# Fitting a nanobody to a DUF2188 domain

The binder covers one flank of a DUF2188 domain-containing protein from Bradyrhizobium, where an exposed strand, a charged loop and a helix lie close together. It is a nanobody, and it reaches this surface mainly through its CDR2 and CDR3 loops. Every structure and binding effect described here is inferred by computation, and none has been observed in an experiment.

The target sequence: MAGVQYFVTRYKGQWAVSLKDVYSGPYATEQEAIGVAVESAHEQGQAGNDAQVLVQGHDNRFRSEWVYGCDPYPPG

The starting nanobody: QVQLQESGGGLVQAGGSLRLSCAASGNIDSGAMMGWYRQAPGKEREFVAGIVGEVLLLYADSVKGRFTISRDNAKNTVYLQMNSLKPEDTAVYYCAVANPATSKLSGDADYWGQGTQVTVSS

A model of the two together, with the target as the first chain:
């Protein structure tokens, strides 16, 4: 599948962006991590890949935050 | 159809610095990751650092705060600034290009360079 999933997760008391099995960060806030993830997901979409950003909630489940082609860029 | 050429490896004392360069020939997809992996004798090749497109910087925990990846998109060149080097950083460093849509980035890539030796003496 030619899709890219960005996972915004808690990481050592801060926030990280996970892509496959590697991480970007740390980021001080959830919003900062989301912003970087969405910017990167948008680049992937512009390159022809499906792309989306998922954010870890307090229940450790991931919720959809942003989907290329469905949500506006920049978000907001 | 992408070829990668590393330079900048060598011998350095612990605590020292090196800067690796990787020049790519051919066209790299705008969303691709360009990055660095390393392989020490007797160990598996491991991810070191990468940049996805223009914005997302990825680092292995073992190098965060010491290594900095950067990219000159006009020349398809990626750099790895390695500071505060330790003997355990001794390895062959490989430049690589990976598609984040299809690759496991931790140890898998679509194109590989020949490798450059980095040796950190105590």
């Amino acid at each position: 599948m030619a899709g890219v999933q960005y996972f915004v997760t808690r990481y050592k008391g801060q926030w990280a962006v996970s892509l496959k099995d590697v991480y970007s960060g740390p980021y001080a806030t959830e919003q900062e991590a989301i912003g970087v993830a969405v910017e990167s997901a948008h680049e992937q979409g512009q390159a022809g890949n499906d792309a989306q950003v998922l954010v870890q909630g307090h229940d450790n489940r991931f919720r959809s935050e942003w989907v290329y082609g469905c949500d506006p860029y920049p978000p907001g | 159809q992408v070829q990668l050429q590393e330079s900048g490896g060598g011998l350095v004392q612990a605590g020292g610095s090196l800067r690796l360069s990787c020049a790519a020939s051919g066209n790299i997809d705008s969303g691709a990751m360009m990055g660095w992996y390393r392989q020490a004798p007797g160990k598996e090749r491991e991810f070191v650092a990468g940049i996805v497109g223009e914005v997302l910087l990825l680092y292995a925990d073992s190098v965060k705060g010491r290594f900095t990846i950067s990219r000159d998109n006009a020349k398809n060149t990626v750099y790895l600034q390695m500071n505060s080097l330790k003997p355990e950083d001794t390895a062959v460093y490989y430049c690589a290009v990976a598609n984040p849509a299809t690759s496991k980035l931790s140890g898998d890539a679509d194109y590989w360079g020949q490798g450059t030796q980095v040796t950190v003496s105590s």

Positions are counted straight along each chain, without an antibody numbering scheme. Each round mutates the binder, starting from the best design so far, and is compared with that design.

At the start, binder residues 56 to 59 run along the target's strand at V22, Y23 and S24. CDR3 lies over the target's L19, K20 and D21, while binder V55 rests on the helix.

## CDR1, CDR2 and the charged loop

Round 1 makes two mutations, G to E at position 31 and G to S at position 53, and comes out far behind in the prediction. The binder adopts a different pose: position 31 gives up its backbone hydrogen bond to target Q44 and moves to the target's Y11, K12 and Y23. Glycine fits where other residues cannot, so losing either one may have upset the original fit.

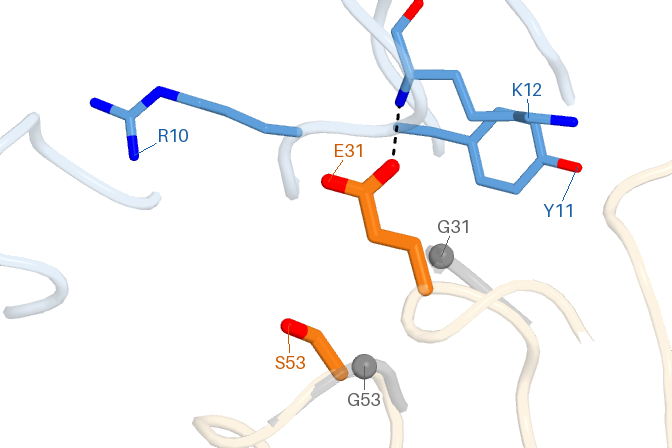
G to E at 31 and G to S at 53 near target R10, Y11 and K12, with the old binder laid onto the new pose, old side chains gray, new ones orange and target residues blue. Dashes in these pictures mark polar contacts in a single prediction; a bond that most other predictions lack is treated as absent in the text.

In round 2, V to R at position 55 and A to V at position 101 come out level in the prediction, so the starting design stays. The arginine trades valine's broader helix contact for a salt bridge with target E39, and the new valine moves from target A2 to V4, N49 and K20. Binder V52 and L56 both lose target L19, which may cancel the gains.

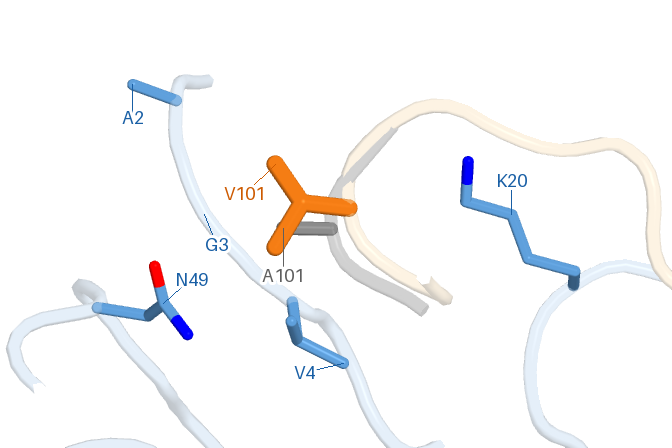
A to V at 101, with target A2, G3, V4, K20 and N49.

Round 3 pairs S to Y at position 103 with L to H at position 105 and falls far behind. The tyrosine settles against target L19 and K20. But where the leucine covered target L19, K20 and V22, the more polar histidine reaches only V22, and binder positions 105 and 106 lose their hydrogen bonds to target D21.

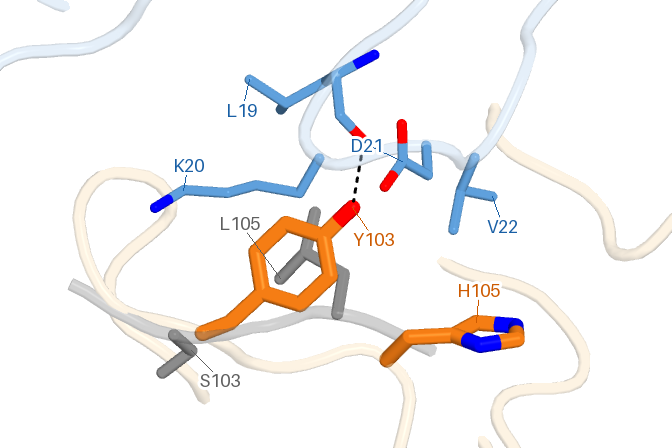
L to H at 105 and S to Y at 103, with target L19, K20, D21 and V22.

Round 4 combines G to L at position 53, L to R at position 105 and S to F at position 106. It too lands far behind, and no reliable complex emerges. Putting a charge on the target's hydrophobic L19 and V22 is a plausible cause, though any of the mutations could contribute.

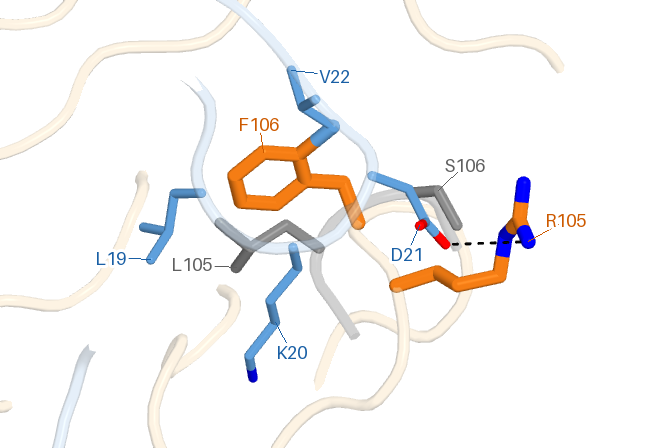
L to R at 105 and S to F at 106, with target L19, K20, D21 and V22.

## CDR2 between helix and strand

V to A at position 55, alone in round 5, comes out behind in the prediction. Valine lay against target E39, S40 and E43, while alanine makes no lasting contact, and binder L56 slips off target V17 and L19. A methyl group seems too short to reach the helix.

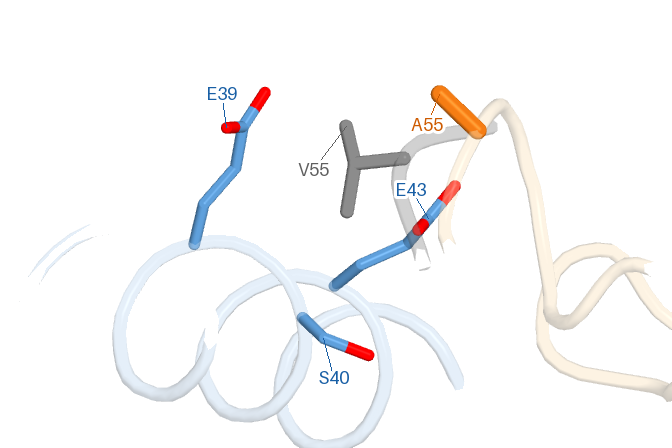
V to A at 55, with target E39, S40 and E43.

With V to L at position 55 and L to G at position 57, round 6 ends up far behind. Its placement on the target is uncertain. The backbone of binder L57 had hydrogen-bonded to target S24, and a flexible glycine might loosen that pairing, but its effect cannot be separated from the leucine's.

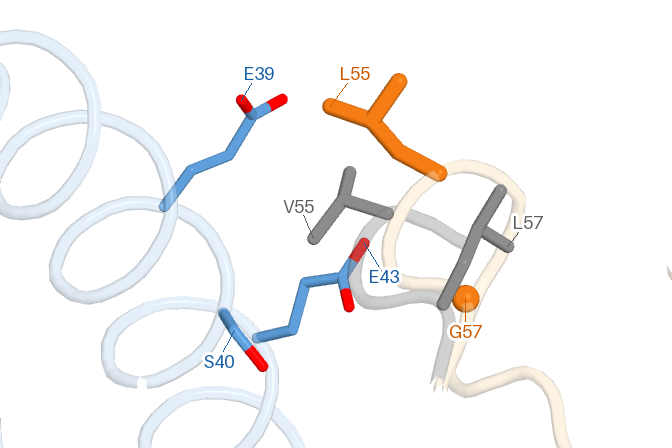
V to L at 55 and L to G at 57, laid onto the earlier pose, with target E39, S40 and E43.

Round 7 brings V to H at position 55, L to V at position 56 and S to K at position 106, and the prediction puts it behind. The histidine hydrogen-bonds to target E39. The shorter valine, however, loses leucine's seat among target Y6, V17, L19 and S24, and the lysine only brushes target D21, where serine made hydrogen bonds.

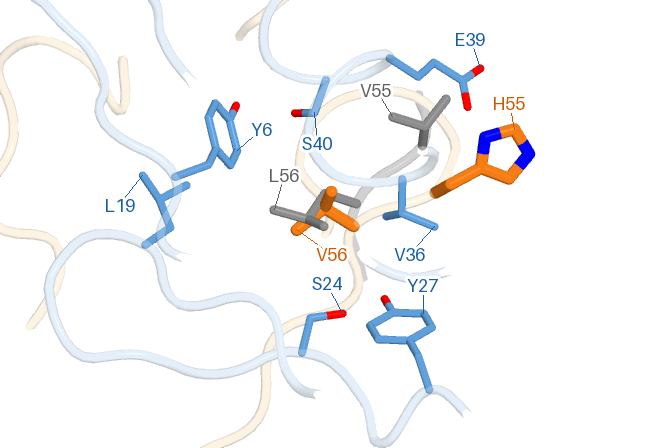
L to V at 56 and V to H at 55, with target Y6, L19, S24, Y27, V36, E39 and S40.

Round 8 introduces G to F at position 53 and L to F at position 58, and comes out ahead in the prediction. F53 lies against target E43 and Q44, where glycine hardly reached. F58 keeps leucine's contacts with target V22, Y23 and S24 and extends to L19. Binder E54 also leaves target E43, losing a hydrogen bond but escaping a like charge. The rings probably bury more surface, and both carry forward in the new best design so far.

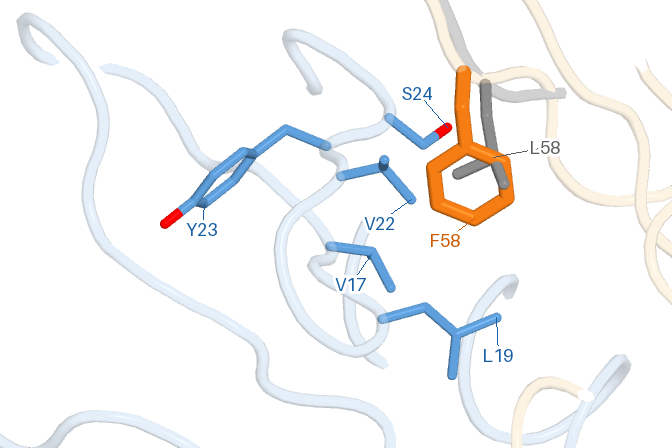
L to F at 58, with target V17, L19, V22, Y23 and S24.

F to N at position 53 and S to G at position 103 leave round 9 far behind. Asparagine only grazes the helix that the ring covered, and binder A101 and L105 lose backbone hydrogen bonds to target K20 and D21. Position 103 has little contact either way, though glycine could make CDR3 floppier.

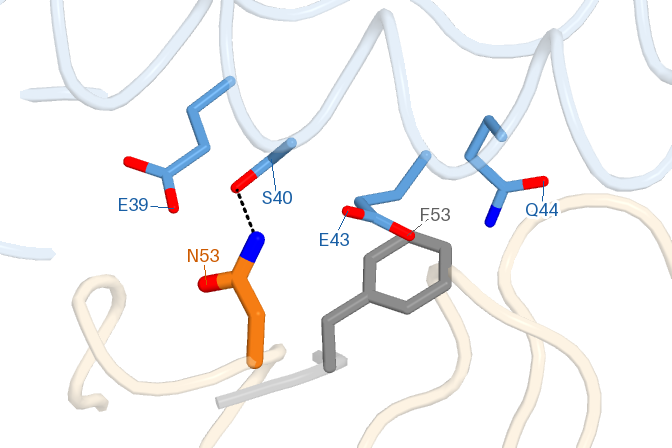
F to N at 53, with target E39, S40, E43 and Q44.

## The edges of the site and the groove beside the helix

Round 10 tries D to E at position 29, G to S at position 31 and S to I at position 106, and comes out far behind. The longer glutamate loses aspartate's hydrogen bond to target N49, while S31 keeps the backbone bond to target Q44. Isoleucine leans on target D21 and V22 but lacks serine's hydroxyl, and the hydrogen bonds to D21 disappear.

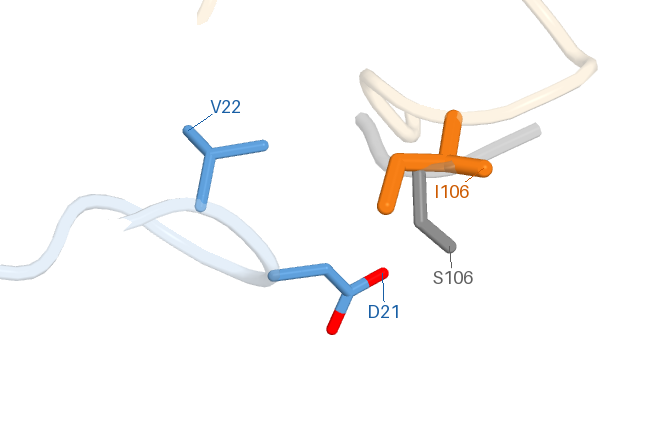
S to I at 106, with target D21 and V22.

In round 11, L to Y at position 56, Y to G at position 59 and L to F at position 105 fall far behind in the prediction. The pose shifts, and binder V55 leaves the helix. Leucine 56 had nestled among target Y6, V17, V36 and S40, whereas tyrosine makes just a backbone hydrogen bond to target S24. G59 has no lasting contact, and F105 covers the same target residues as leucine but loses the bond to D21.

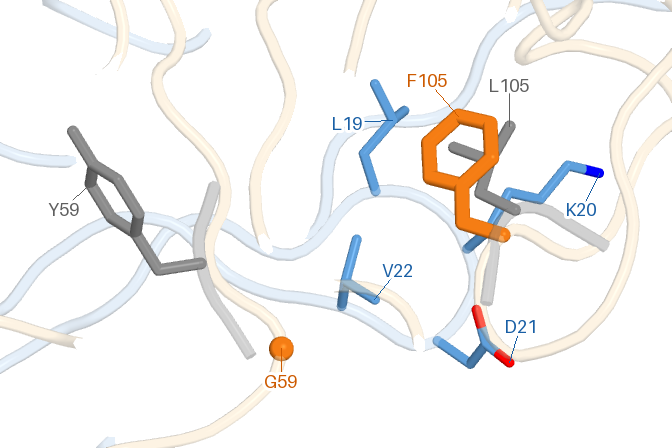
L to F at 105 and Y to G at 59, with target L19, K20, D21 and V22.

G to R at position 31 with L to F at position 56 puts round 12 far behind as well. The modelled complex is too uncertain to read. Both mutations add bulk, one beside target Q44 and the other in the groove between strand and helix.

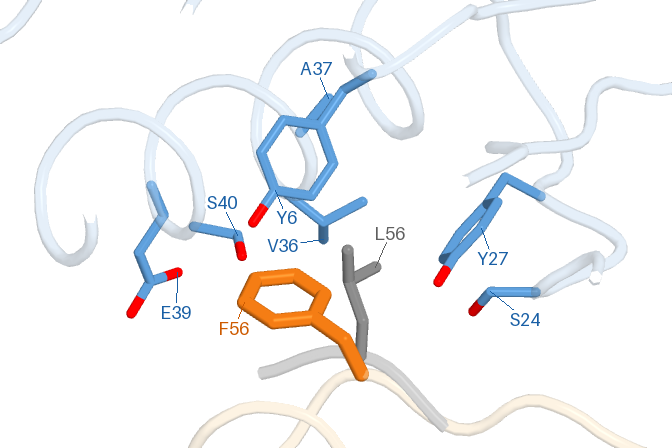
L to F at 56, laid onto the earlier pose, with target Y6, S24, Y27, V36, A37, E39 and S40.

Round 13 makes only L to Y at position 56 and comes out far behind, again without a dependable pose. This mutation alone is enough to spoil the predicted binding. Together with the valine and phenylalanine variants, it suggests a groove that leucine fills and an aromatic ring overcrowds.

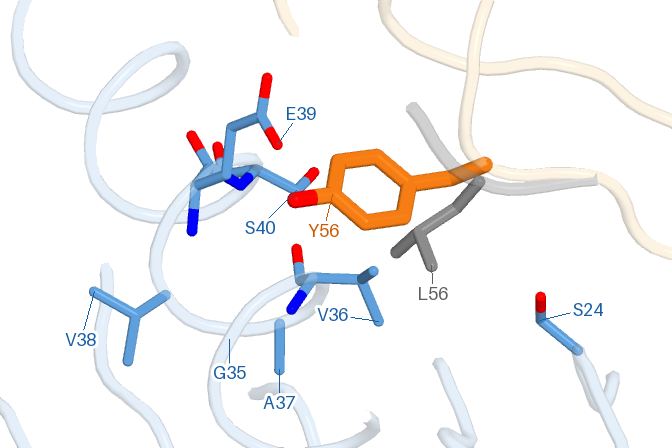
L to Y at 56, laid onto the earlier pose, with target S24, G35, V36, A37, V38, E39 and S40.

V to T at position 55, the sole mutation of round 14, comes out ahead in the prediction and joins the best design so far. Valine touched target V36, E39 and S40, but threonine only skims E43, and binder L56 moves toward target S24. These contacts do not readily explain the gain. Threonine keeps valine's branched shape and adds a hydroxyl, which may suit this acidic stretch of helix.

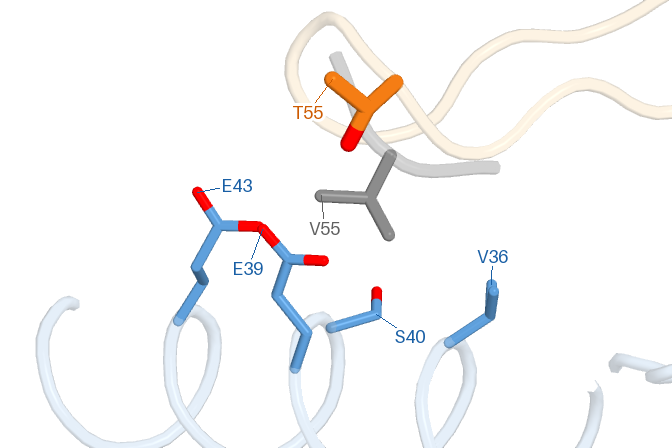
V to T at 55, with target V36, E39, S40 and E43.

## Around the target's L19 and V22

Round 15 combines M to F at position 33, S to T at position 103 and K to D at position 104. It comes out ahead, and all three pass into the best design so far. F33 rests on target V22, which methionine scarcely reached, while T103, like serine, makes little contact. Binder P100 gains target L19, and L105 pairs its backbone with target K20. Yet D104 brings a like charge near target D21, and binder L105 and S106 lose their hydrogen bonds to it. Added hydrophobic contact may outweigh these costs, but no single mutation can be credited.

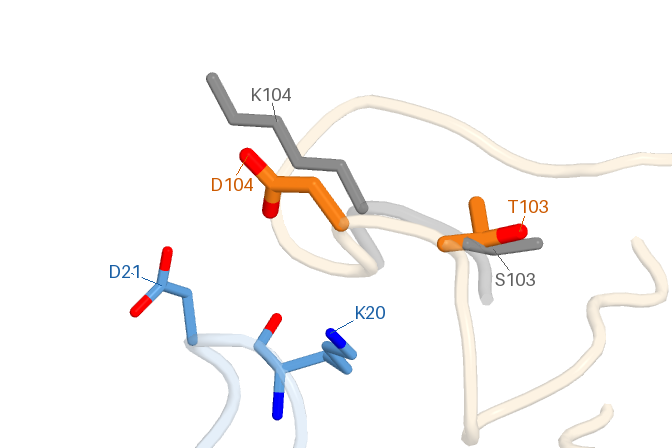
K to D at 104 and S to T at 103, with target K20 and D21.

L to H at position 57, F to I at position 58 and L to F at position 105 send round 16 far behind. No convincing pose is found. Positions 58 and 105 both covered target L19 and V22, so reshaping them together may ruin the fit there.

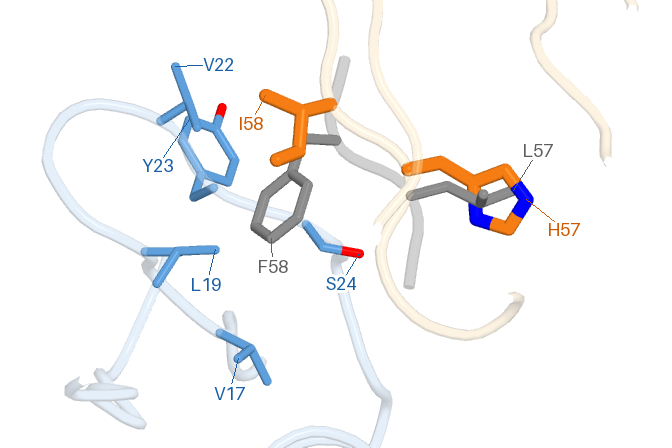
F to I at 58 and L to H at 57, with target V17, L19, V22, Y23 and S24.

Round 17, with F to L at position 58 and S to L at position 106, is far behind in the prediction. L58 holds the strand but no longer reaches target L19. L106 adds target V22 to serine's contact with D21, while binder F33 loses V22, perhaps crowded out. CDR1 also loses its hydrogen bonds to target Q44 and N49.

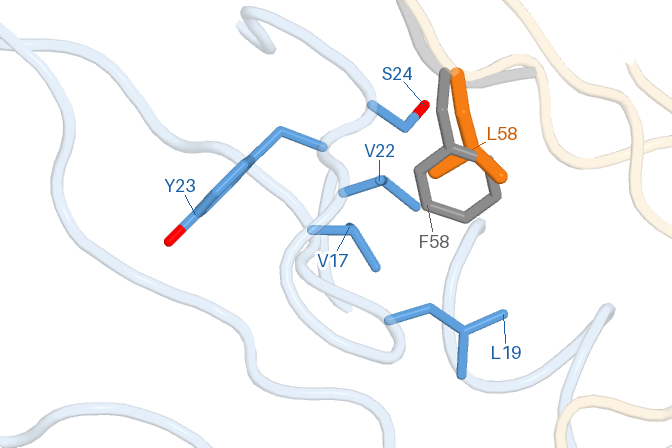
F to L at 58, with target V17, L19, V22, Y23 and S24.

In round 18, P to L at position 100, A to S at position 101 and T to I at position 102 come out far behind. Leucine keeps proline's contacts with target V4 and L19, but serine loses alanine's hold on target G3, V4 and K20, and isoleucine finds no partner. Binder Y59 and L105 lose their backbone pairing with the target. The rigid proline may have been holding CDR3 in shape.

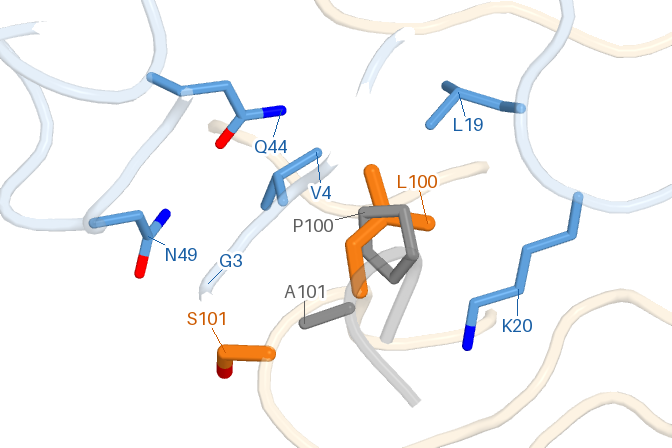
P to L at 100 and A to S at 101, with target G3, V4, L19, K20, Q44 and N49.

Round 19 makes F to L at position 58, T to N at position 103 and L to K at position 105, and the prediction leaves it far behind. The binder has no clear placement. A smaller residue at 58 and a charged one at 105 would plausibly leave target L19 and V22 poorly covered.

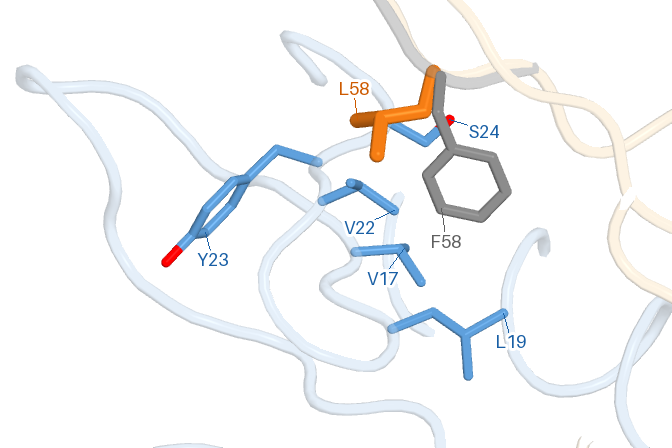
F to L at 58, laid onto the earlier pose, with target V17, L19, V22, Y23 and S24.

## What this target wants

The best design overall comes from round 15 and carries F33, F53, T55, F58, T103 and D104. It comes out far ahead of the starting nanobody in the prediction, with a confidently modelled interface.

Its sequence: QVQLQESGGGLVQAGGSLRLSCAASGNIDSGAFMGWYRQAPGKEREFVAGIVFETLLFYADSVKGRFTISRDNAKNTVYLQMNSLKPEDTAVYYCAVANPATTDLSGDADYWGQGTQVTVSS

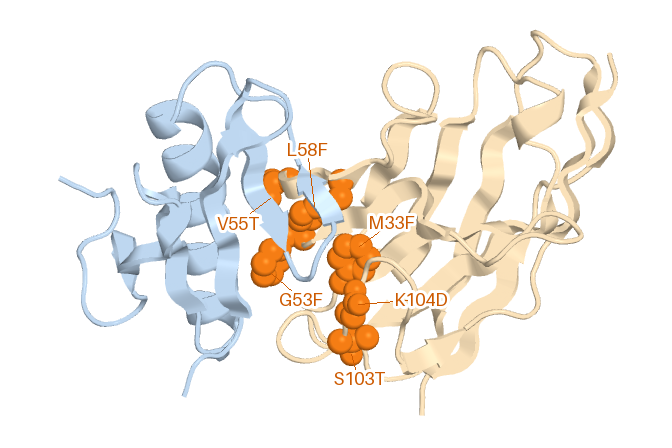
The whole final complex, with the target pale blue, the binder pale orange and side chains that differ from the start as orange spheres.

The predictions favor hydrophobic cover over the target's L19 and V22, supplied by binder F33, F47, F58, P100 and L105. Backbone hydrogen bonds surround this patch, joining binder L57 and Y59 to target S24 and Y23, and binder A101 and L105 to target K20. At the edges, binder D29 bonds to target N49, G31 to target Q44, and D61 to target Y11 and K12.

Along the helix, they favor an aromatic ring at binder position 53 and a small, branched, polar residue at 55, where threonine hydrogen-bonds to target E43 in the final model. Leucine is the preferred fit at 56.

The clearest things to avoid are tyrosine at 56 and alanine at 55, each tested alone. Designs that replace G31 or L105, shrink F58 or enlarge S106 also come out behind in the prediction, though always with other mutations present, so those warnings are less certain.